A minibinder against HypA, one step at a time

The starting design is a 74-residue minibinder that lays its third strand alongside a strand of the target, the hydrogenase maturation factor HypA from Phycisphaerales.

Target sequence: MHEFSLATSMVDLVKANCPEGEELESITIEAGPMRGIEPQAMQWAWEAATQHTPIAGCKLQLIQQPWKLHCPDCQTSFEADDMFTDCECGCDKTSPVDCDNLRLVRLTLKDKVGVSDS

Starting binder: SPKYKIVGAELTYTLDGKTYVIPLEIDPNVPLSDEENKEIMRKFINLKNEVRKMAAEIGAKSLGTLITFEFIPQ

Predicted structure:
Amino acid sequence: MHEFSLATSMVDLVKANCPEGEELESITIEAGPMRGIEPQAMQWAWEAATQHTPIAGCKLQLIQQPWKLHCPDCQTSFEADDMFTDCECGCDKTSPVDCDNLRLVRLTLKDKVGVSDS
Amino acid sequence: SPKYKIVGAELTYTLDGKTYVIPLEIDPNVPLSDEENKEIMRKFINLKNEVRKMAAEIGAKSLGTLITFEFIPQ
Repeated sequence: MHEFSLATSMVDLVKANCPEGEELESITIEAGPMRGIEPQAMQWAWEAATQHTPIAGCKLQLIQQPWKLHCPDCQTSFEADDMFTDCECGCDKTSPVDCDNLRLVRLTLKDKVGVSDS
Repeated sequence: SPKYKIVGAELTYTLDGKTYVIPLEIDPNVPLSDEENKEIMRKFINLKNEVRKMAAEIGAKSLGTLITFEFIPQ
């Protein structure tokens, strides 16, 4: 449900931005770790959401962003492997920053039939 | 959903084995309207179509084209 709802929203966004008369090869989205997107589930959701639309066959490229945590003691932000990572200073009160993004970053149009000597 | 703005566009074409690139960069700090975004897309699709016409006119043996658009939220 979560991935399917996101995929449906992305289909609508792509339709609004895709030039008329053109086919899409792929899209690229970036997702923050707080979105909890499972990559295989997102691929299945994308396939299901596009199956009966004009963009069926468009590939999804998913870029998963790392955790970014803020340390209140150092007043700094750093990349981490999970949300529970302590600051290098030893602080265990770190919190996520900008970790809930979902963005369309790229569209690639499908190539049309090339010219030949025929 | 956030409104999206084009910050980059690129037509790459390979004509009889030689590759050519036509880029466009747009200052990410300059806002664009929805109509301006669509105009940029139309411009690159028209440019691709002009390349296809030129390839046919010169009797090219092969042509491949690729258009990519890049976005940021606005």

Binder residues F71, F69 and I67 pair backbone to backbone with target V105, L107 and L109. The binder's first helix covers target P19 and forms salt bridges to E22 and D111, while binder Y4 reaches target L13, R103 and L104. All structures and binding outcomes here are computed predictions, not measurements. Each swap changes a binder residue in the working design, the best so far, and the contact partners named belong to the target.

We begin with A56->F, at a helix position with no lasting target contact. The modelled complex appears more stable, and the swap is kept. F56 makes no lasting contact either, so the interface does not explain the gain.

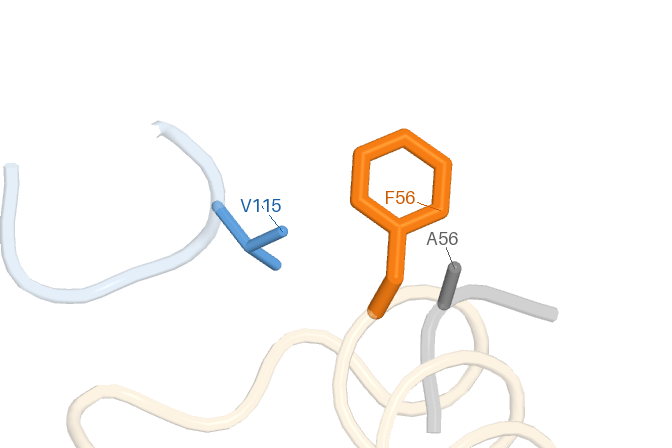
A56->F near target V115, with the old side chain gray, the new one orange and the target blue. The close-ups each come from a single predicted structure, whose polar contacts are dashed; the text goes by what most predictions agree on, which may be fewer bonds.

The next step combines K48->D, T68->L and F69->L. K48 forms a salt bridge with E22, T68 touches R106 and hydrogen-bonds to T108, and F69 pairs with L107 and rests against L109. This binder is predicted to underperform the working design badly, with no reliable placement on the target. An acid facing E22, a lost hydroxyl and a lost ring could each contribute.

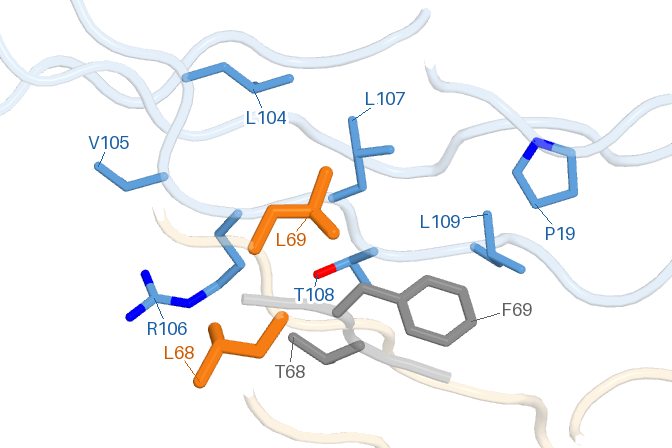
F69->L and T68->L overlaid on the earlier pose, with target P19 and L104 through L109.

T68->I alone changes the threonine beside R106 and T108. Predicted affinity is far lower, and the model cannot dock the binder convincingly. Isoleucine keeps the strand-friendly branching, which suggests that the problem is extra bulk or the missing hydroxyl among polar neighbors.

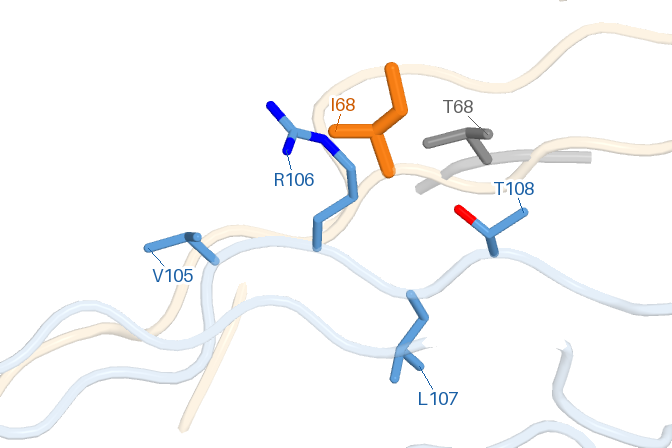
T68->I overlaid on the earlier pose, with target V105 through T108.

T68->S revisits that position, together with P2->E at a loop residue that only grazes L13. Predicted binding is essentially unchanged, and neither swap is kept. E2 still grazes L13, and S68 touches R106 and T108 without the hydrogen bond. A small polar side chain may matter more here than that particular bond.

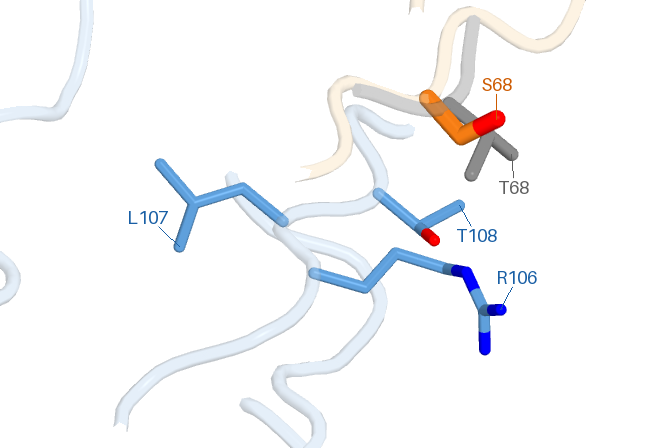
T68->S with target R106, L107 and T108.

G64->P and T65->I alter the entrance to the third strand, where G64 brushes D111 and T65 hydrogen-bonds to it. The modelled complex appears more stable, and both swaps join the working design. P64 has no lasting contact, but I65 lies against D111 and pairs with its backbone. Binder L66 gains E25 and K110, while I67 loses its side-chain contact with L109. Proline may stiffen the approach and isoleucine may favor a longer strand pairing, though their effects cannot be separated.

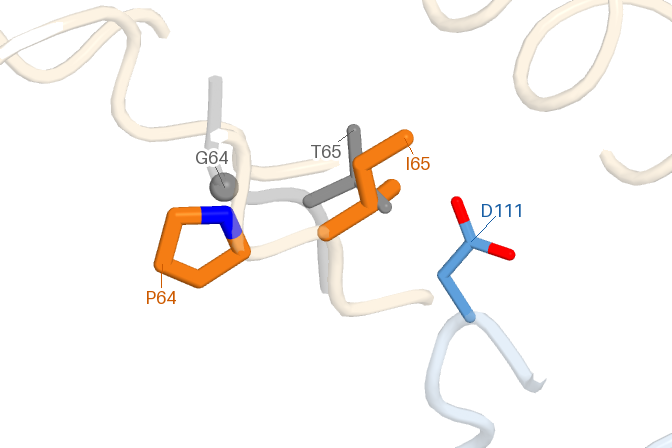
T65->I and G64->P with target D111.

On the helix, I45->N and R52->Y replace residues that now touch E22 and skim D111 and V113, respectively. The variant is predicted to fall far short of the working design, and no dependable pose emerges. Losing a hydrophobic helix residue or a positive charge near D111 could be responsible.

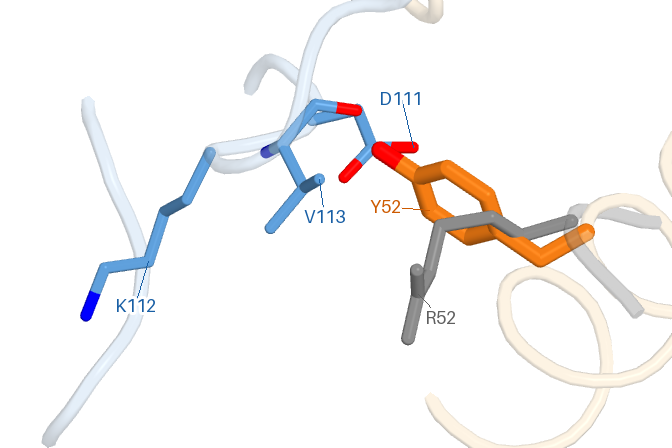
R52->Y overlaid on the earlier pose, with target D111, K112 and V113.

F69->E changes the residue that pairs with L107 and leans on L109. Expected affinity is much lower, with no trustworthy docking. A carboxylate probably sits poorly against this hydrophobic face, where it would have to shed water without a compensating partner.

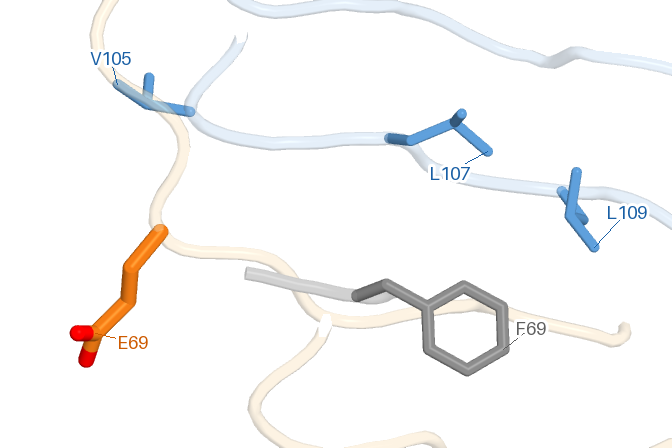
F69->E overlaid on the earlier pose, with target V105, L107 and L109.

Next door, E70->R replaces the salt-bridge partner of R106. Predicted binding deteriorates. R70 hardly reaches V105 and R106, binder I65 loses its backbone pairing with D111, and L66 lets go of E25 and K110, although I67 regains L109. Giving up the charge pair is the likeliest cause.

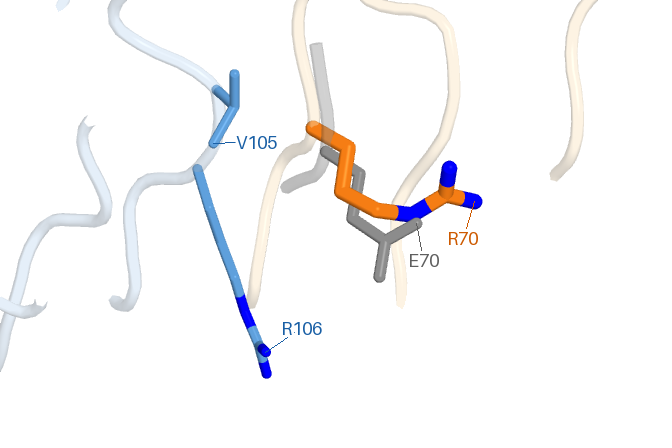
E70->R with target V105 and R106.

E70->K puts a different base in place of the same salt-bridging glutamate. The modelled complex appears less stable than the working design. K70 brings its positive charge close to R106, and the I65 backbone pairing again goes. Together, the two steps suggest that R106 wants an acid opposite it.

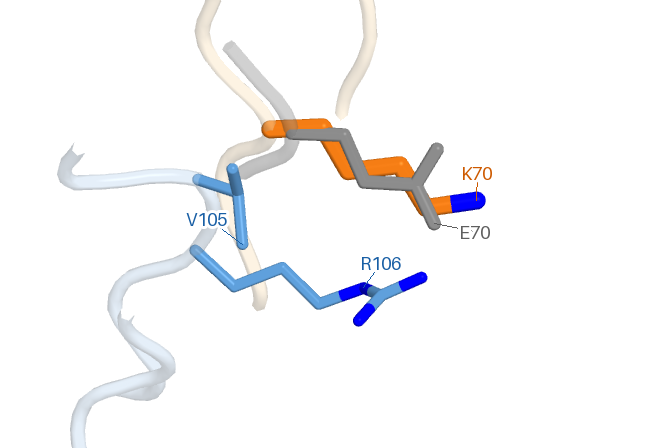
E70->K with target V105 and R106.

T68->V comes paired with F71->Y. T68 contacts R106 and T108, while F71 spreads across L104 through L107 and pairs with the V105 backbone. The binder is predicted to do far worse, and its placement is uncertain. Valine removes the hydroxyl at 68, as isoleucine did, and tyrosine adds one to a largely hydrophobic site, so either could be at fault.

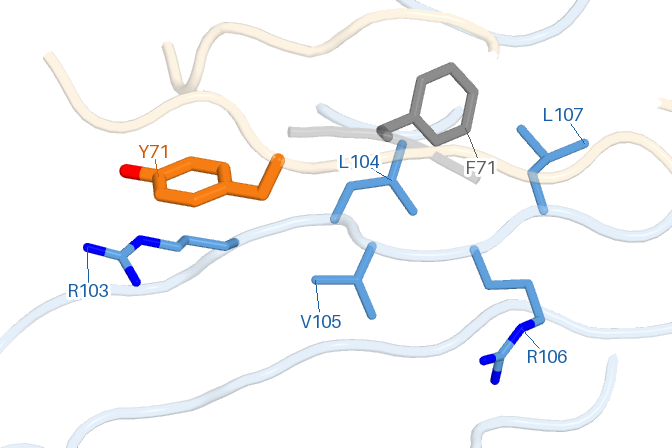
F71->Y overlaid on the earlier pose, with target R103 through L107.

L24->E, L32->K and F56->A involve a second-strand residue, a loop residue and the earlier helix swap, none in lasting contact with the target. Predicted affinity is higher, and all three carry forward, returning position 56 to alanine. The new residues also stay off the target, though binder E70 now lies against R106 as well as bridging to it. Trading hydrophobic side chains for charges may suit the binder's own fold, but the contacts say little and no single swap can take the credit.

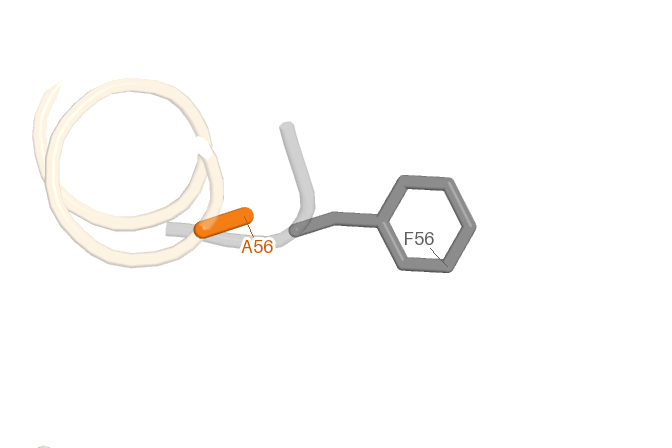
F56->A, with no target residue close enough to draw.

I65->M, L66->F and F71->R change both ends of the third strand. I65 pairs with D111, L66 touches E25, T108 and K110, and F71 covers N17 and L104 through L107. Predicted binding deteriorates sharply, leaving no credible pose. Arginine in the phenylalanine's hydrophobic seat is a natural suspect, but the other swaps may share the blame.

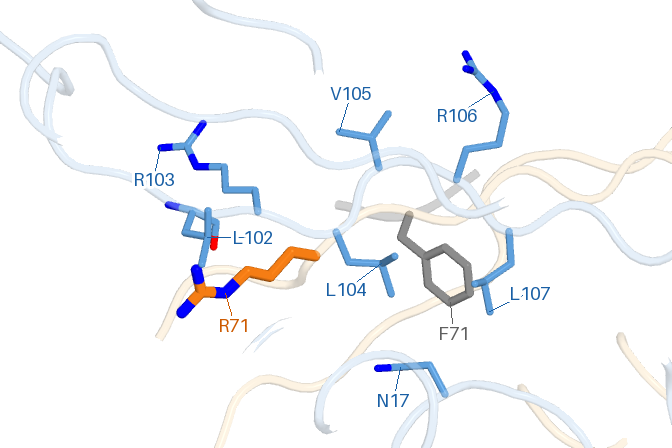
F71->R overlaid on the earlier pose, with target N17 and L102 through L107.

M41->L swaps the helix residue resting on P19. The modelled complex appears less stable. L41 still touches P19, but binder I45 no longer does, and E70 loses its close packing with R106. The longer, more flexible methionine may let the helix settle better over the proline.

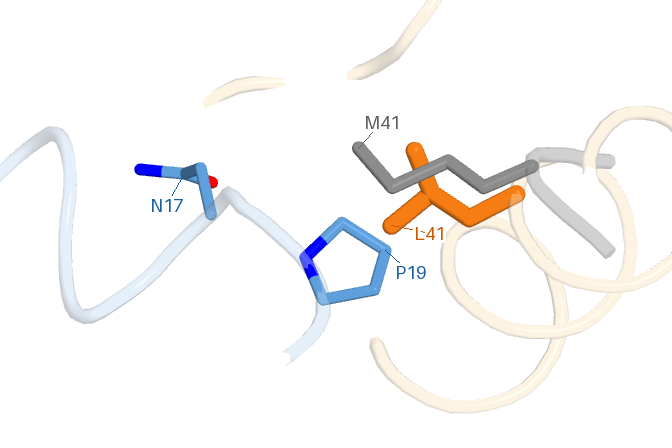
M41->L with target N17 and P19.

I65->L changes the residue that both lies against D111 and pairs with its backbone. The binder is predicted to match the working design, which keeps its isoleucine. L65 holds the backbone bond but loses the side-chain contact, while I67 regains L109. The pairing seems to count for more than the exact side-chain shape.

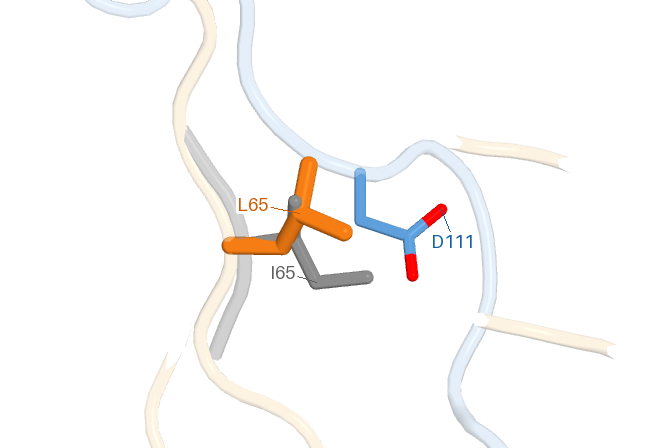
I65->L with target D111.

I45->V shortens the residue touching P19 and E22, and L66->E replaces the one spanning E25, T108 and K110. Expected affinity is lower. V45 keeps only E22, E66 keeps only T108, and the I65 backbone pairing disappears. Both positions cover less of the target, and E25 may repel the new acid.

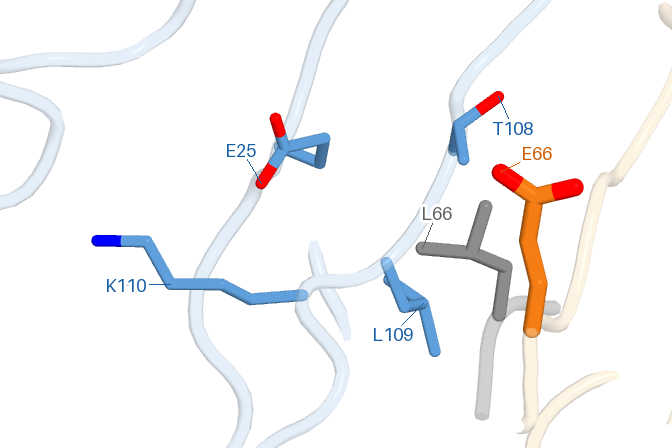
L66->E with target E25, T108, L109 and K110.

K48->L and F71->L replace the lysine that bridges to E22 and touches D111, and the ring covering N17 and L104 through L107. Predicted binding deteriorates greatly, and the binder shifts on the target. L48 only grazes D111, L71 keeps just V105 and L107, and I65 comes away from D111. Losing both the salt bridge and the broad ring plausibly loosens the fit, in unknown proportions.

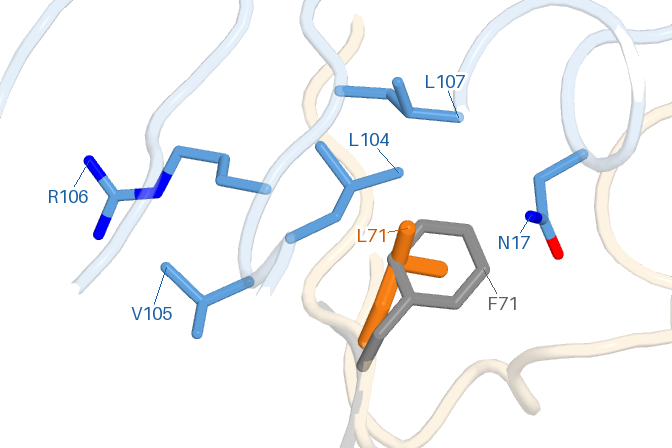
F71->L with target N17 and L104 through L107.

On the first strand, Y4->H changes the residue that touches L13, R103 and L104 and hydrogen-bonds to the L104 backbone. The modelled complex appears less stable. H4 retains only the L104 side contact, although binder P73 picks up R103. The smaller ring probably lacks tyrosine's reach for both L13 and the hydrogen bond.

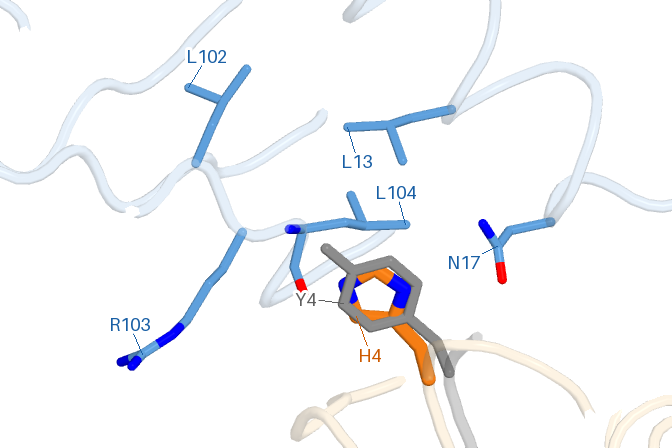
Y4->H with target L13, N17 and L102 through L104.

I67->F enlarges a residue whose steady contact is its backbone pairing with L109. This binder is predicted to underperform the working design by a wide margin. F67 keeps the pairing and even adds side-chain contact with L109, so the contacts do not account for the loss. The ring may strain the packing between the binder's strand and helix.

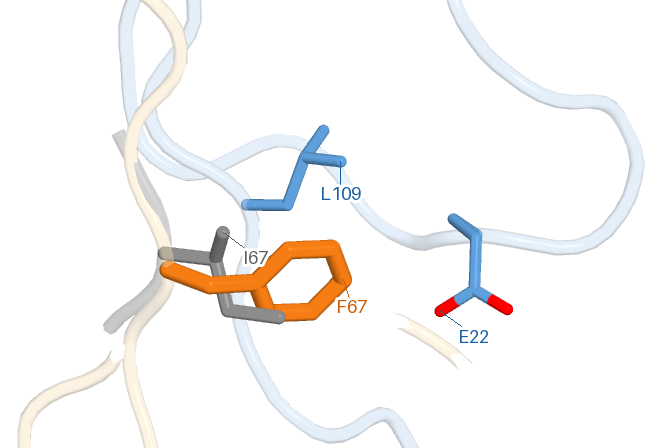
I67->F with target E22 and L109.

L66->Q puts a neutral polar group in place of the leucine across E25, T108 and K110. Predicted affinity is lower. Like glutamate, Q66 touches only T108, and the I65 backbone pairing with D111 is lost. Charge repulsion is therefore unlikely to be the whole story. Leucine probably fits against the nonpolar stems of E25 and K110, steadying this end of the strand.

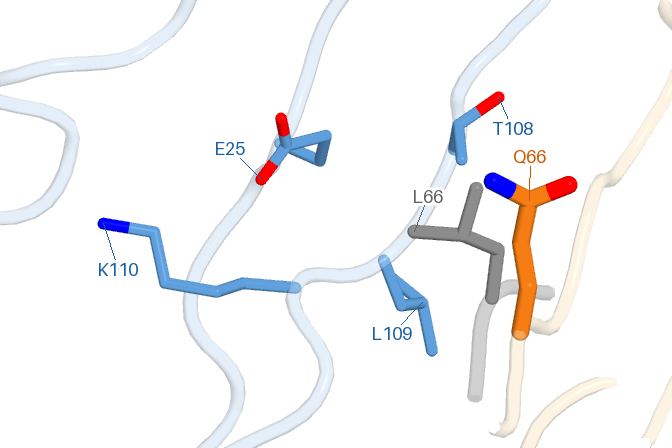
L66->Q with target E25, T108, L109 and K110.

The best design overall carries L24->E, L32->K, G64->P and T65->I. It is predicted to bind far better than the start, with a confidently modelled interface.

Final binder: SPKYKIVGAELTYTLDGKTYVIPEEIDPNVPKSDEENKEIMRKFINLKNEVRKMAAEIGAKSLPILITFEFIPQ

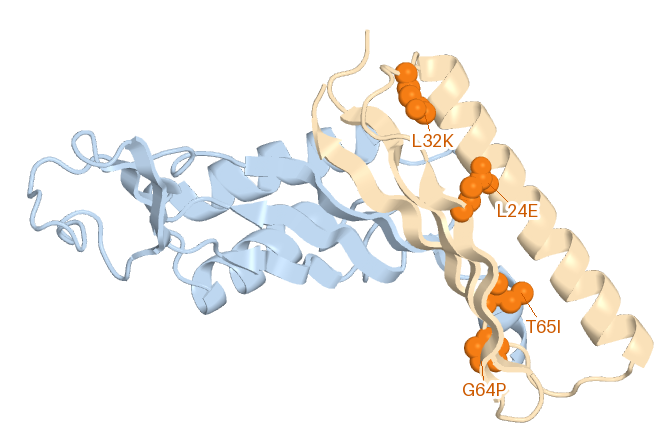
The whole final complex, with the target pale blue, the binder pale orange and the side chains that differ from the start as orange spheres.

For this target, the predictions favor a binder strand paired along V105, L107 and L109 and continuing to D111. On the binder, they favor phenylalanine at 69 and 71, although 71 was only changed alongside other swaps, and isoleucine over a ring at 67. The opposite face of the strand does best with leucine at 66, a small hydroxyl-bearing residue at 68 and an acid at 70 facing target R106. Either isoleucine or leucine serves at 65, following proline at 64.

Around that strand, the predictions favor binder Y4 reaching target L13 and L104, and M41 over target P19. Combined swaps give more tentative support to binder I45, and to K48 and R52 facing the target's acidic E22 and D111. The things to avoid are a charge at 69, a base at 70, a larger hydrophobic residue at 68, a polar residue at 66 and extra bulk at 67.